Student: The target is a polymerase beta nucleotidyltransferase domain-containing protein from Sulfolobaceae.

Target sequence: MSVTHDIPFEEREKILEEVKRLFFEKKDILLATVYGGFIQSKVFRDIDIGIYTGYKVSWRDSWLYADNLNDEIEKLTGIRGDVRFIEYAPVKFKIIMLRGKLLFEKEWGLRAILYASYLEDYMDIETITLLRNY

Starting minibinder: MSESDVRLEGLTRRELGHFARGVLLALEFEPDRFSPALRAAVEAAAKRMVRRVRESDDPVGAVRREVEGFSPEEREVFRTFAERFREVRAAR

Here is the predicted structure of the unmutated complex.
């Protein structure tokens, strides 16, 4: 059974500033967002973070990389992290992560360009799914 | 420094459309990033690009002609976005 948390949103902002600083120091992380219950719900279990590295961290290495970040988040905040790679997620999930609260983008425009590109991919997948189900 | 600071060479019509719409999305994501005047100019330019890309037989040339008319401030915004777009495209 996972621990649930009920922390005021003002205090969550302080937590996110710490996480932002931690992740910004990682040379390969170009963009990070927070999404899910941490920003939307009164009660939550973990801090859901989407990261983009521009494929600098390979798919093969991504699980361990994310797992190490989850540990660092928990040591820093007392709250379990759930870090996922935007570039390796299913396109629907890429959209969800990019619509989240932006922690940082190291170069302006990166989120918008990624979102525009993945939204096109998502629309193509939805069209194929509809055709197959008819 | 370069022939064109807004580097869009080799992009397809579809990719140019993604680029132009990406600029509009960035303005929506950060409504206060630029002065009202610069935001309005960038928004108008991006909307013209979307239209030119859709309608022109030579979308790269049409977008270049738009860029030739940019103020220094507009040019810097679009230069930055073109760089981001090229990075994302190259990484895929």

All structures and outcomes here are computed predictions, not laboratory measurements.

True or false: R33W is predicted to make the binder weaker.

Tutor: True, much weaker. R33 sits in a binder loop and rests against the target's W108. With tryptophan there, the binder cannot be placed reliably on the target. The double ring may be too bulky, but there are no trustworthy contacts to confirm that. The starting design stays.

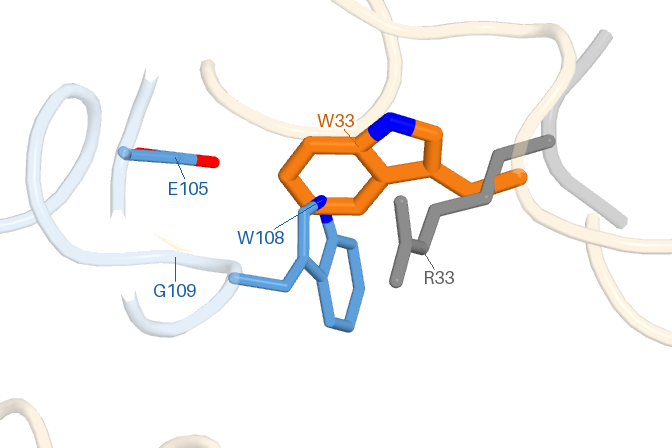
R33W, laid onto the earlier design's pose near target E105, W108 and G109, with the old side chain gray, the new one orange and target residues blue. Dashes in these pictures mark polar contacts in a single prediction; the discussion ignores those that don't recur across predictions.

Student: What is your verdict on L25Y: a help, a hindrance, or neither?

Tutor: A large help to predicted binding. In the binder's first helix, L25 lies against target Y115 and A116. Tyrosine keeps both and reaches L119 too, so its longer, aromatic side chain probably covers more of this nonpolar patch. Elsewhere, binder H18 meets target S117, and binder R84 gains a hydrogen bond to the backbone of target W108, while binder A26 loses touch with that tryptophan. This mutant becomes the best design so far.

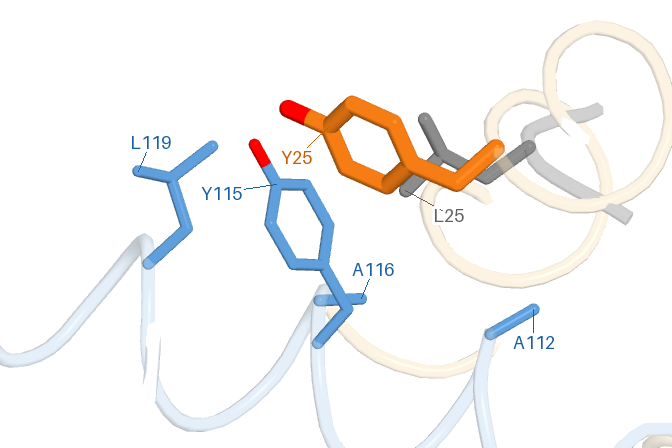
L25Y beside target A112, Y115, A116 and L119.

Student: Might adding A26I be expected to make it bind more poorly?

Tutor: Yes, poorer binding is expected. A26, in the same binder helix, only grazes target A112, whereas isoleucine presses on A112 and I113. Binder R92 gains polar contacts, but binder E30 loses its hydrogen bond to target W108, and binder H18 and R84 each lose some packing. The branched side chain may nudge the helices out of their fit. Alanine stays.

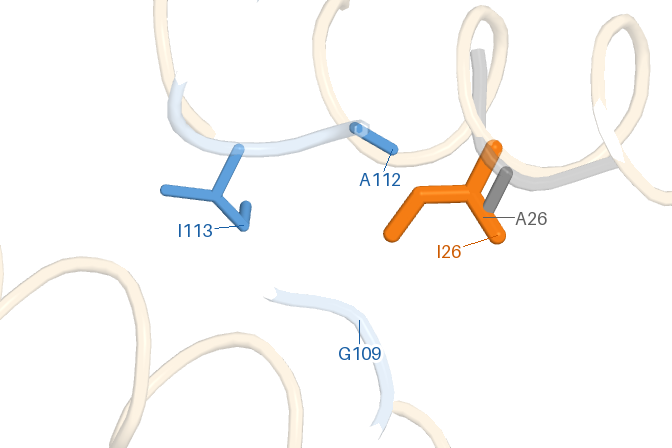
A26I with target G109, A112 and I113.

Student: Frankly, is F19L bad news for binding?

Tutor: No, good news: predicted binding rises. Both side chains merely brush target I113 from the first helix, so the direct contacts don't explain the gain. Elsewhere, binder E28 forms a salt bridge with target R99, which may contribute, while binder R84 stops packing against target W108. F19L is carried forward with L25Y.

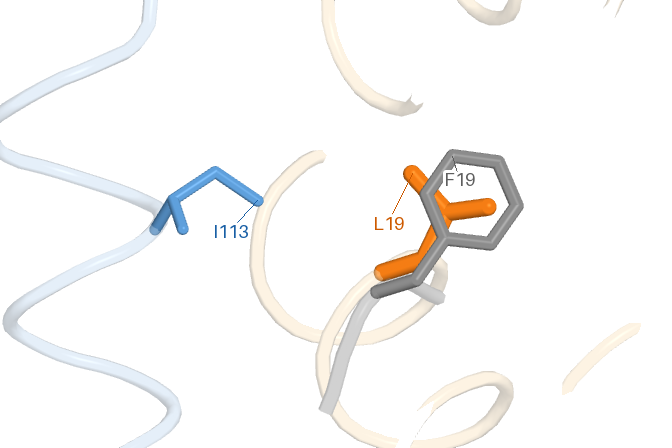
F19L near target I113.

Student: True or false: F85V weakens predicted binding.

Tutor: False, it is predicted to strengthen it. Position 85, in the binder's fourth helix, contacts target I113 with either residue. Binder R84 regains its packing with target W108, and binder H18 shifts its packing from target E120 to A116. Perhaps valine supplies the nonpolar contact while letting its neighbours settle better. F85V joins the best design so far.

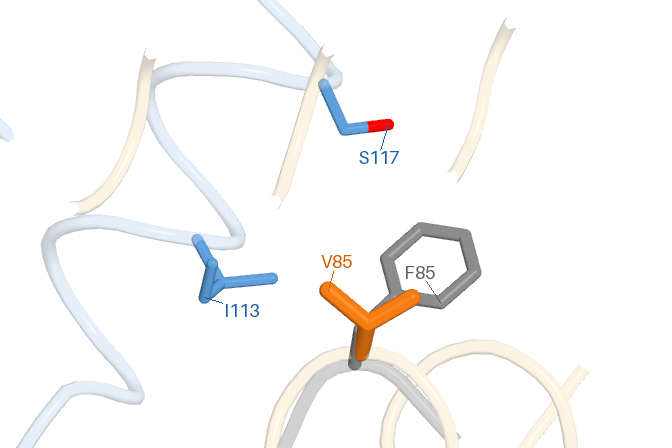
F85V alongside target I113 and S117.

Student: Would you call T80I a help, a hindrance, or neither?

Tutor: Neither, really, in the prediction. Threonine and isoleucine both lean on target W108 from the fourth helix, and the greasier side chain finds no additional partner. The binder keeps T80.

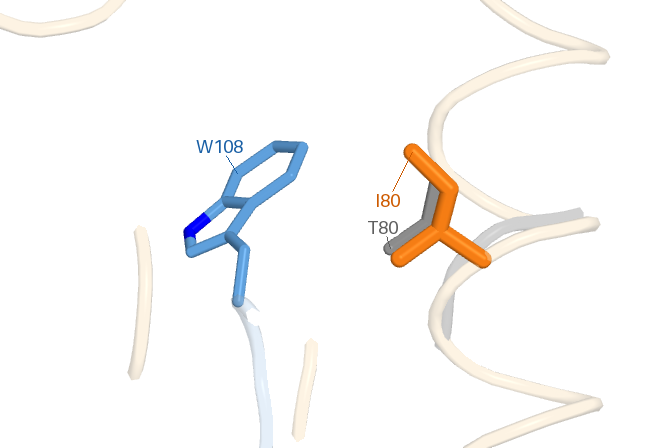
T80I next to target W108.

Student: Might the A26G mutant bind more poorly?

Tutor: No, binding is expected to be similar. Glycine, like alanine, hardly reaches target A112, though binder V88 loses contact with target I113. Taken with A26I, this suggests the position tolerates shrinking better than growing. The mutation is not kept.

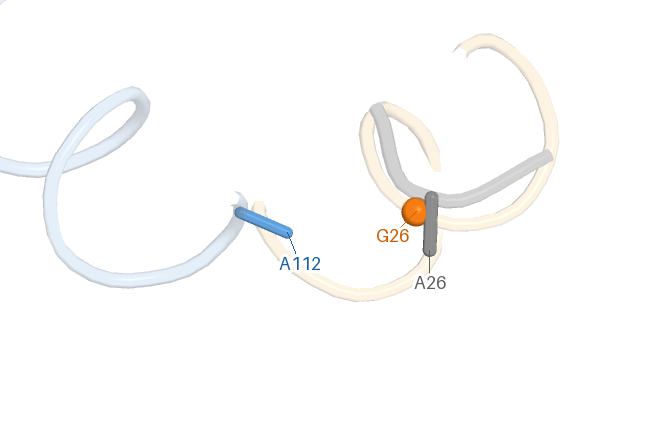
A26G near target A112.

Student: Is R33Y bad news, then?

Tutor: No, it's neutral news for modelled binding. Tyrosine takes over arginine's contact with target W108. The salt bridge from binder E28 to target R99 and the hydrogen bond from binder E30 to target W108 disappear at little net cost. So a ring can fit in this loop, even though tryptophan fares badly. R33 remains.

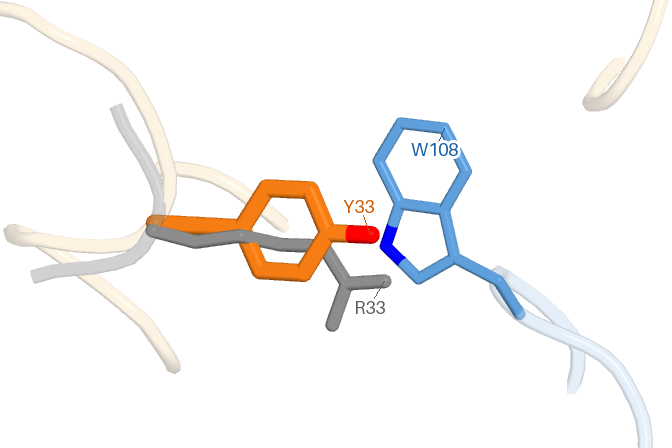
R33Y beside target W108.

Student: True or false: L19M makes a weaker binder.

Tutor: False; computed binding barely shifts. Methionine skims target I113 just as leucine does. Either flexible, nonpolar side chain seems to suit this spot better than the original phenylalanine. Leucine is retained.

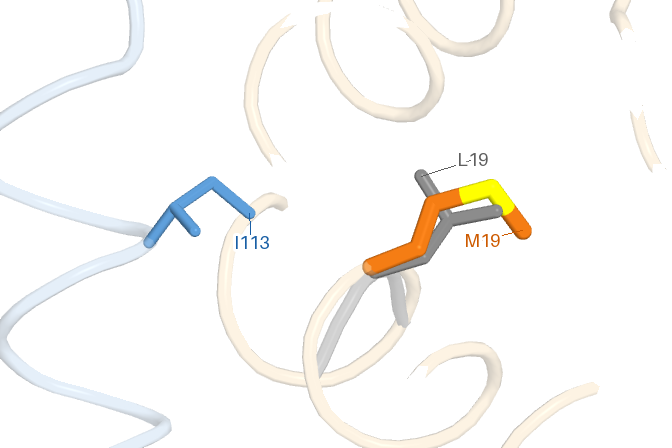
L19M with target I113.

Student: Could you give me your verdict on R33I?

Tutor: Neither a help nor a hindrance to predicted binding. Isoleucine also rests on target W108, and binder E28 and E30 lose the same polar contacts as with tyrosine. Arginine's positive charge appears dispensable, but replacing it gains nothing, so it stays.

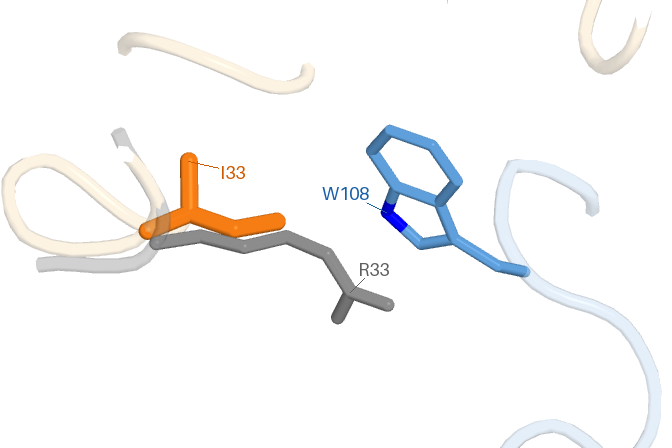
R33I alongside target W108.

Student: Should we expect poorer binding from Y25W?

Tutor: No, predicted binding is similar. Tryptophan covers the same target trio of Y115, A116 and L119, while binder H18 parts from target A116 and binder E28 loses its salt bridge. Tyrosine apparently spans the patch already, and it is kept.

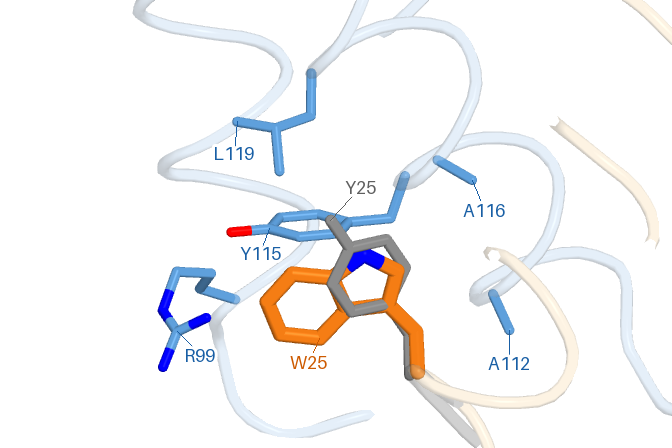
Y25W among target R99, A112, Y115, A116 and L119.

Student: Plainly put, is H18N bad news for binding?

Tutor: No, the prediction is neutral. From the first helix, histidine touches target A116 and S117 and hydrogen-bonds to E120. The shorter asparagine keeps only the first two contacts. Meanwhile, the salt bridge to target E120 passes from binder R14 to binder R21, and R14 bonds to that glutamate's backbone. These arginines may compensate. H18 stays.

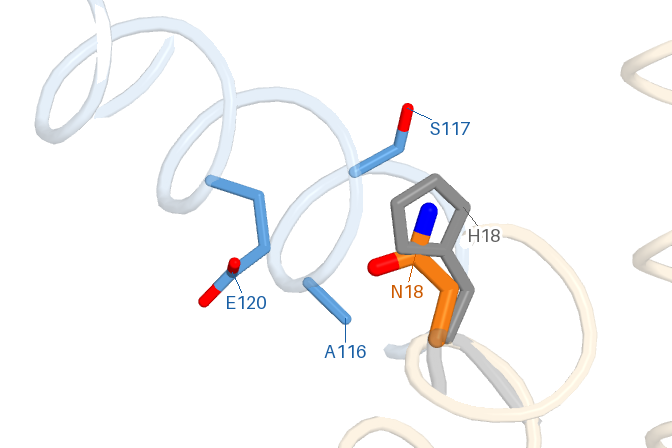
H18N with target A116, S117 and E120.

Student: True or false: R84N weakens the binder's hold.

Tutor: False; the modelled hold hardly changes. R84, in the binder's fourth helix, lies along target E107, W108, G109, L110 and I113, forming a salt bridge with E107. Asparagine retains just the I113 contact and the hydrogen bond to W108's backbone, and binder V88 slips off target I113. Much of arginine's reach therefore seems optional, though the best design so far keeps it.

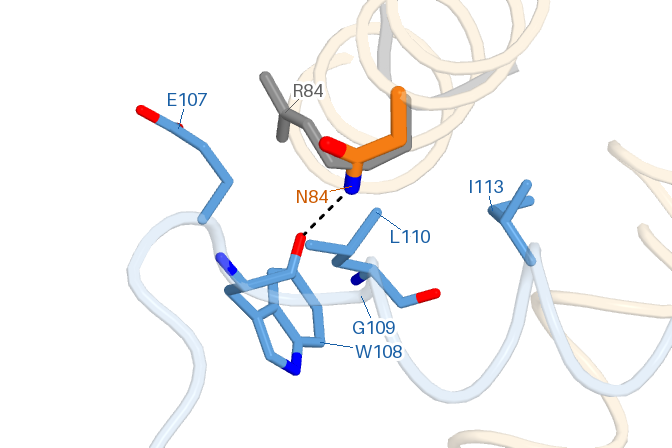
R84N beside target E107, W108, G109, L110 and I113.

Student: And G22L: help, hindrance, or neither?

Tutor: A severe hindrance, as predicted. G22, in the binder's first helix, sits just within reach of target A112, I113 and A116. The leucine mutant yields no dependable bound arrangement. A likely reading is that the helices approach too closely here to admit a large side chain. Glycine stays.

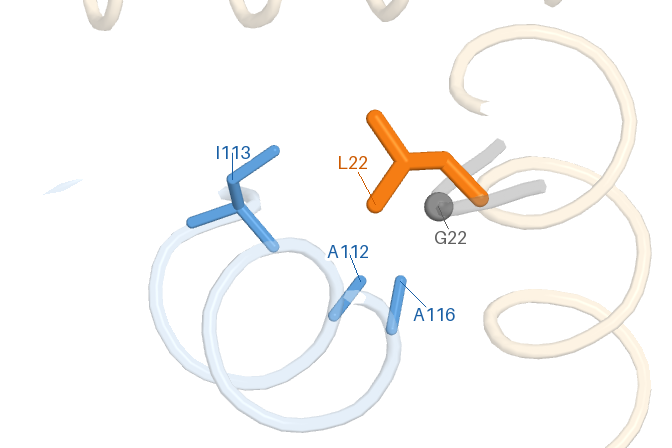
G22L near target A112, I113 and A116.

Student: Might R92T be expected to bind more poorly?

Tutor: No, the expectation is similar binding. At the binder's tail, arginine hydrogen-bonds to target S117, whereas threonine touches target Y55. The chain end may simply trade one modest contact for another. This mutation is not carried forward.

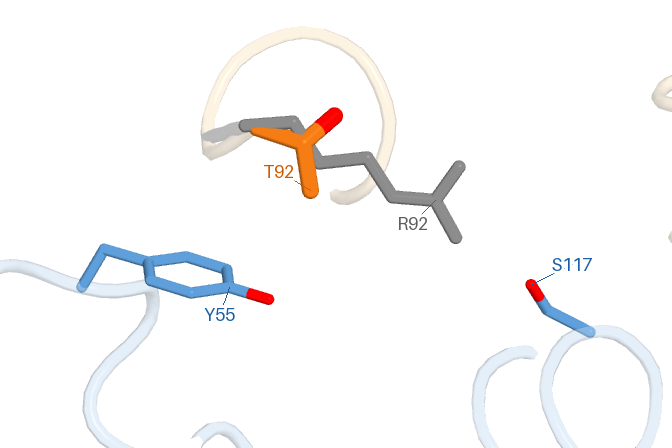
R92T with target Y55 and S117.

Student: Is A37E bad news for binding?

Tutor: No, it's predicted to be neutral. Position 37, in the binder's second helix, makes no lasting contact with the target as either residue, so the added charge presumably has little to act on. Alanine remains.

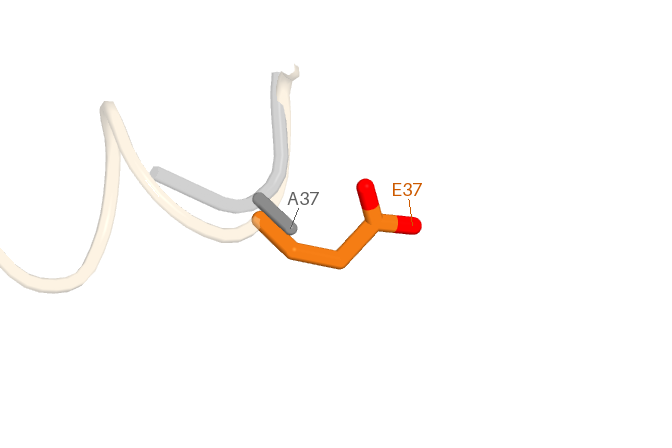
A37E, with no target residue close enough to be drawn.

Student: Which design ranks best overall?

Tutor: The one carrying F19L, L25Y and F85V. It is predicted to bind far better than the start, with a confidently modelled interface.

Its sequence is: MSESDVRLEGLTRRELGHLARGVLYALEFEPDRFSPALRAAVEAAAKRMVRRVRESDDPVGAVRREVEGFSPEEREVFRTFAERVREVRAAR

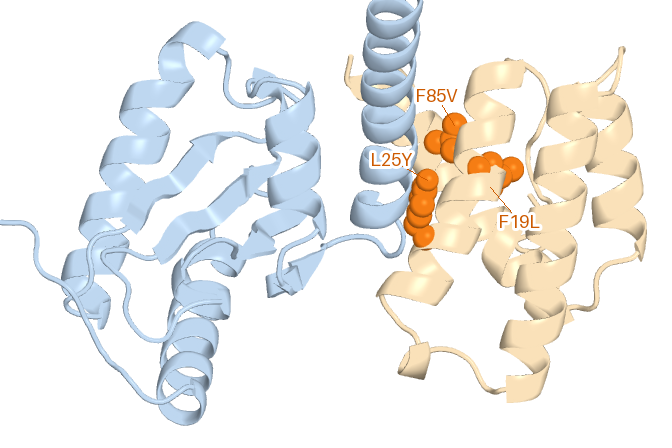
The whole final complex, with the target pale blue, the binder pale orange and the side chains changed by F19L, L25Y and F85V as orange spheres.

Student: So what does this target want from a binder?

Tutor: The predictions favor two binder helices fitted closely around the target's helix from L110 to D124 and the loop before it. Binder position 25 does best with a large aromatic, tyrosine or tryptophan, spanning target Y115, A116 and L119. Moderate nonpolar side chains are preferred to phenylalanine near target I113: leucine or methionine at 19, and valine at 85.

Binder R33, F34, V77, T80 and F81 surround target W108, while binder F29 and V88 add nonpolar contacts along the target helix. Of these, only 33 and 80 are varied, so the others' importance is inferred from structure. Binder R14 and E28 supply salt bridges, and the polar residues at 18, 84 and 92 each accept a smaller polar substitute.

Above all, the predictions discourage misplaced bulk. Keep glycine at binder position 22 and alanine or glycine at 26, and avoid tryptophan at 33, where arginine, tyrosine and isoleucine all serve.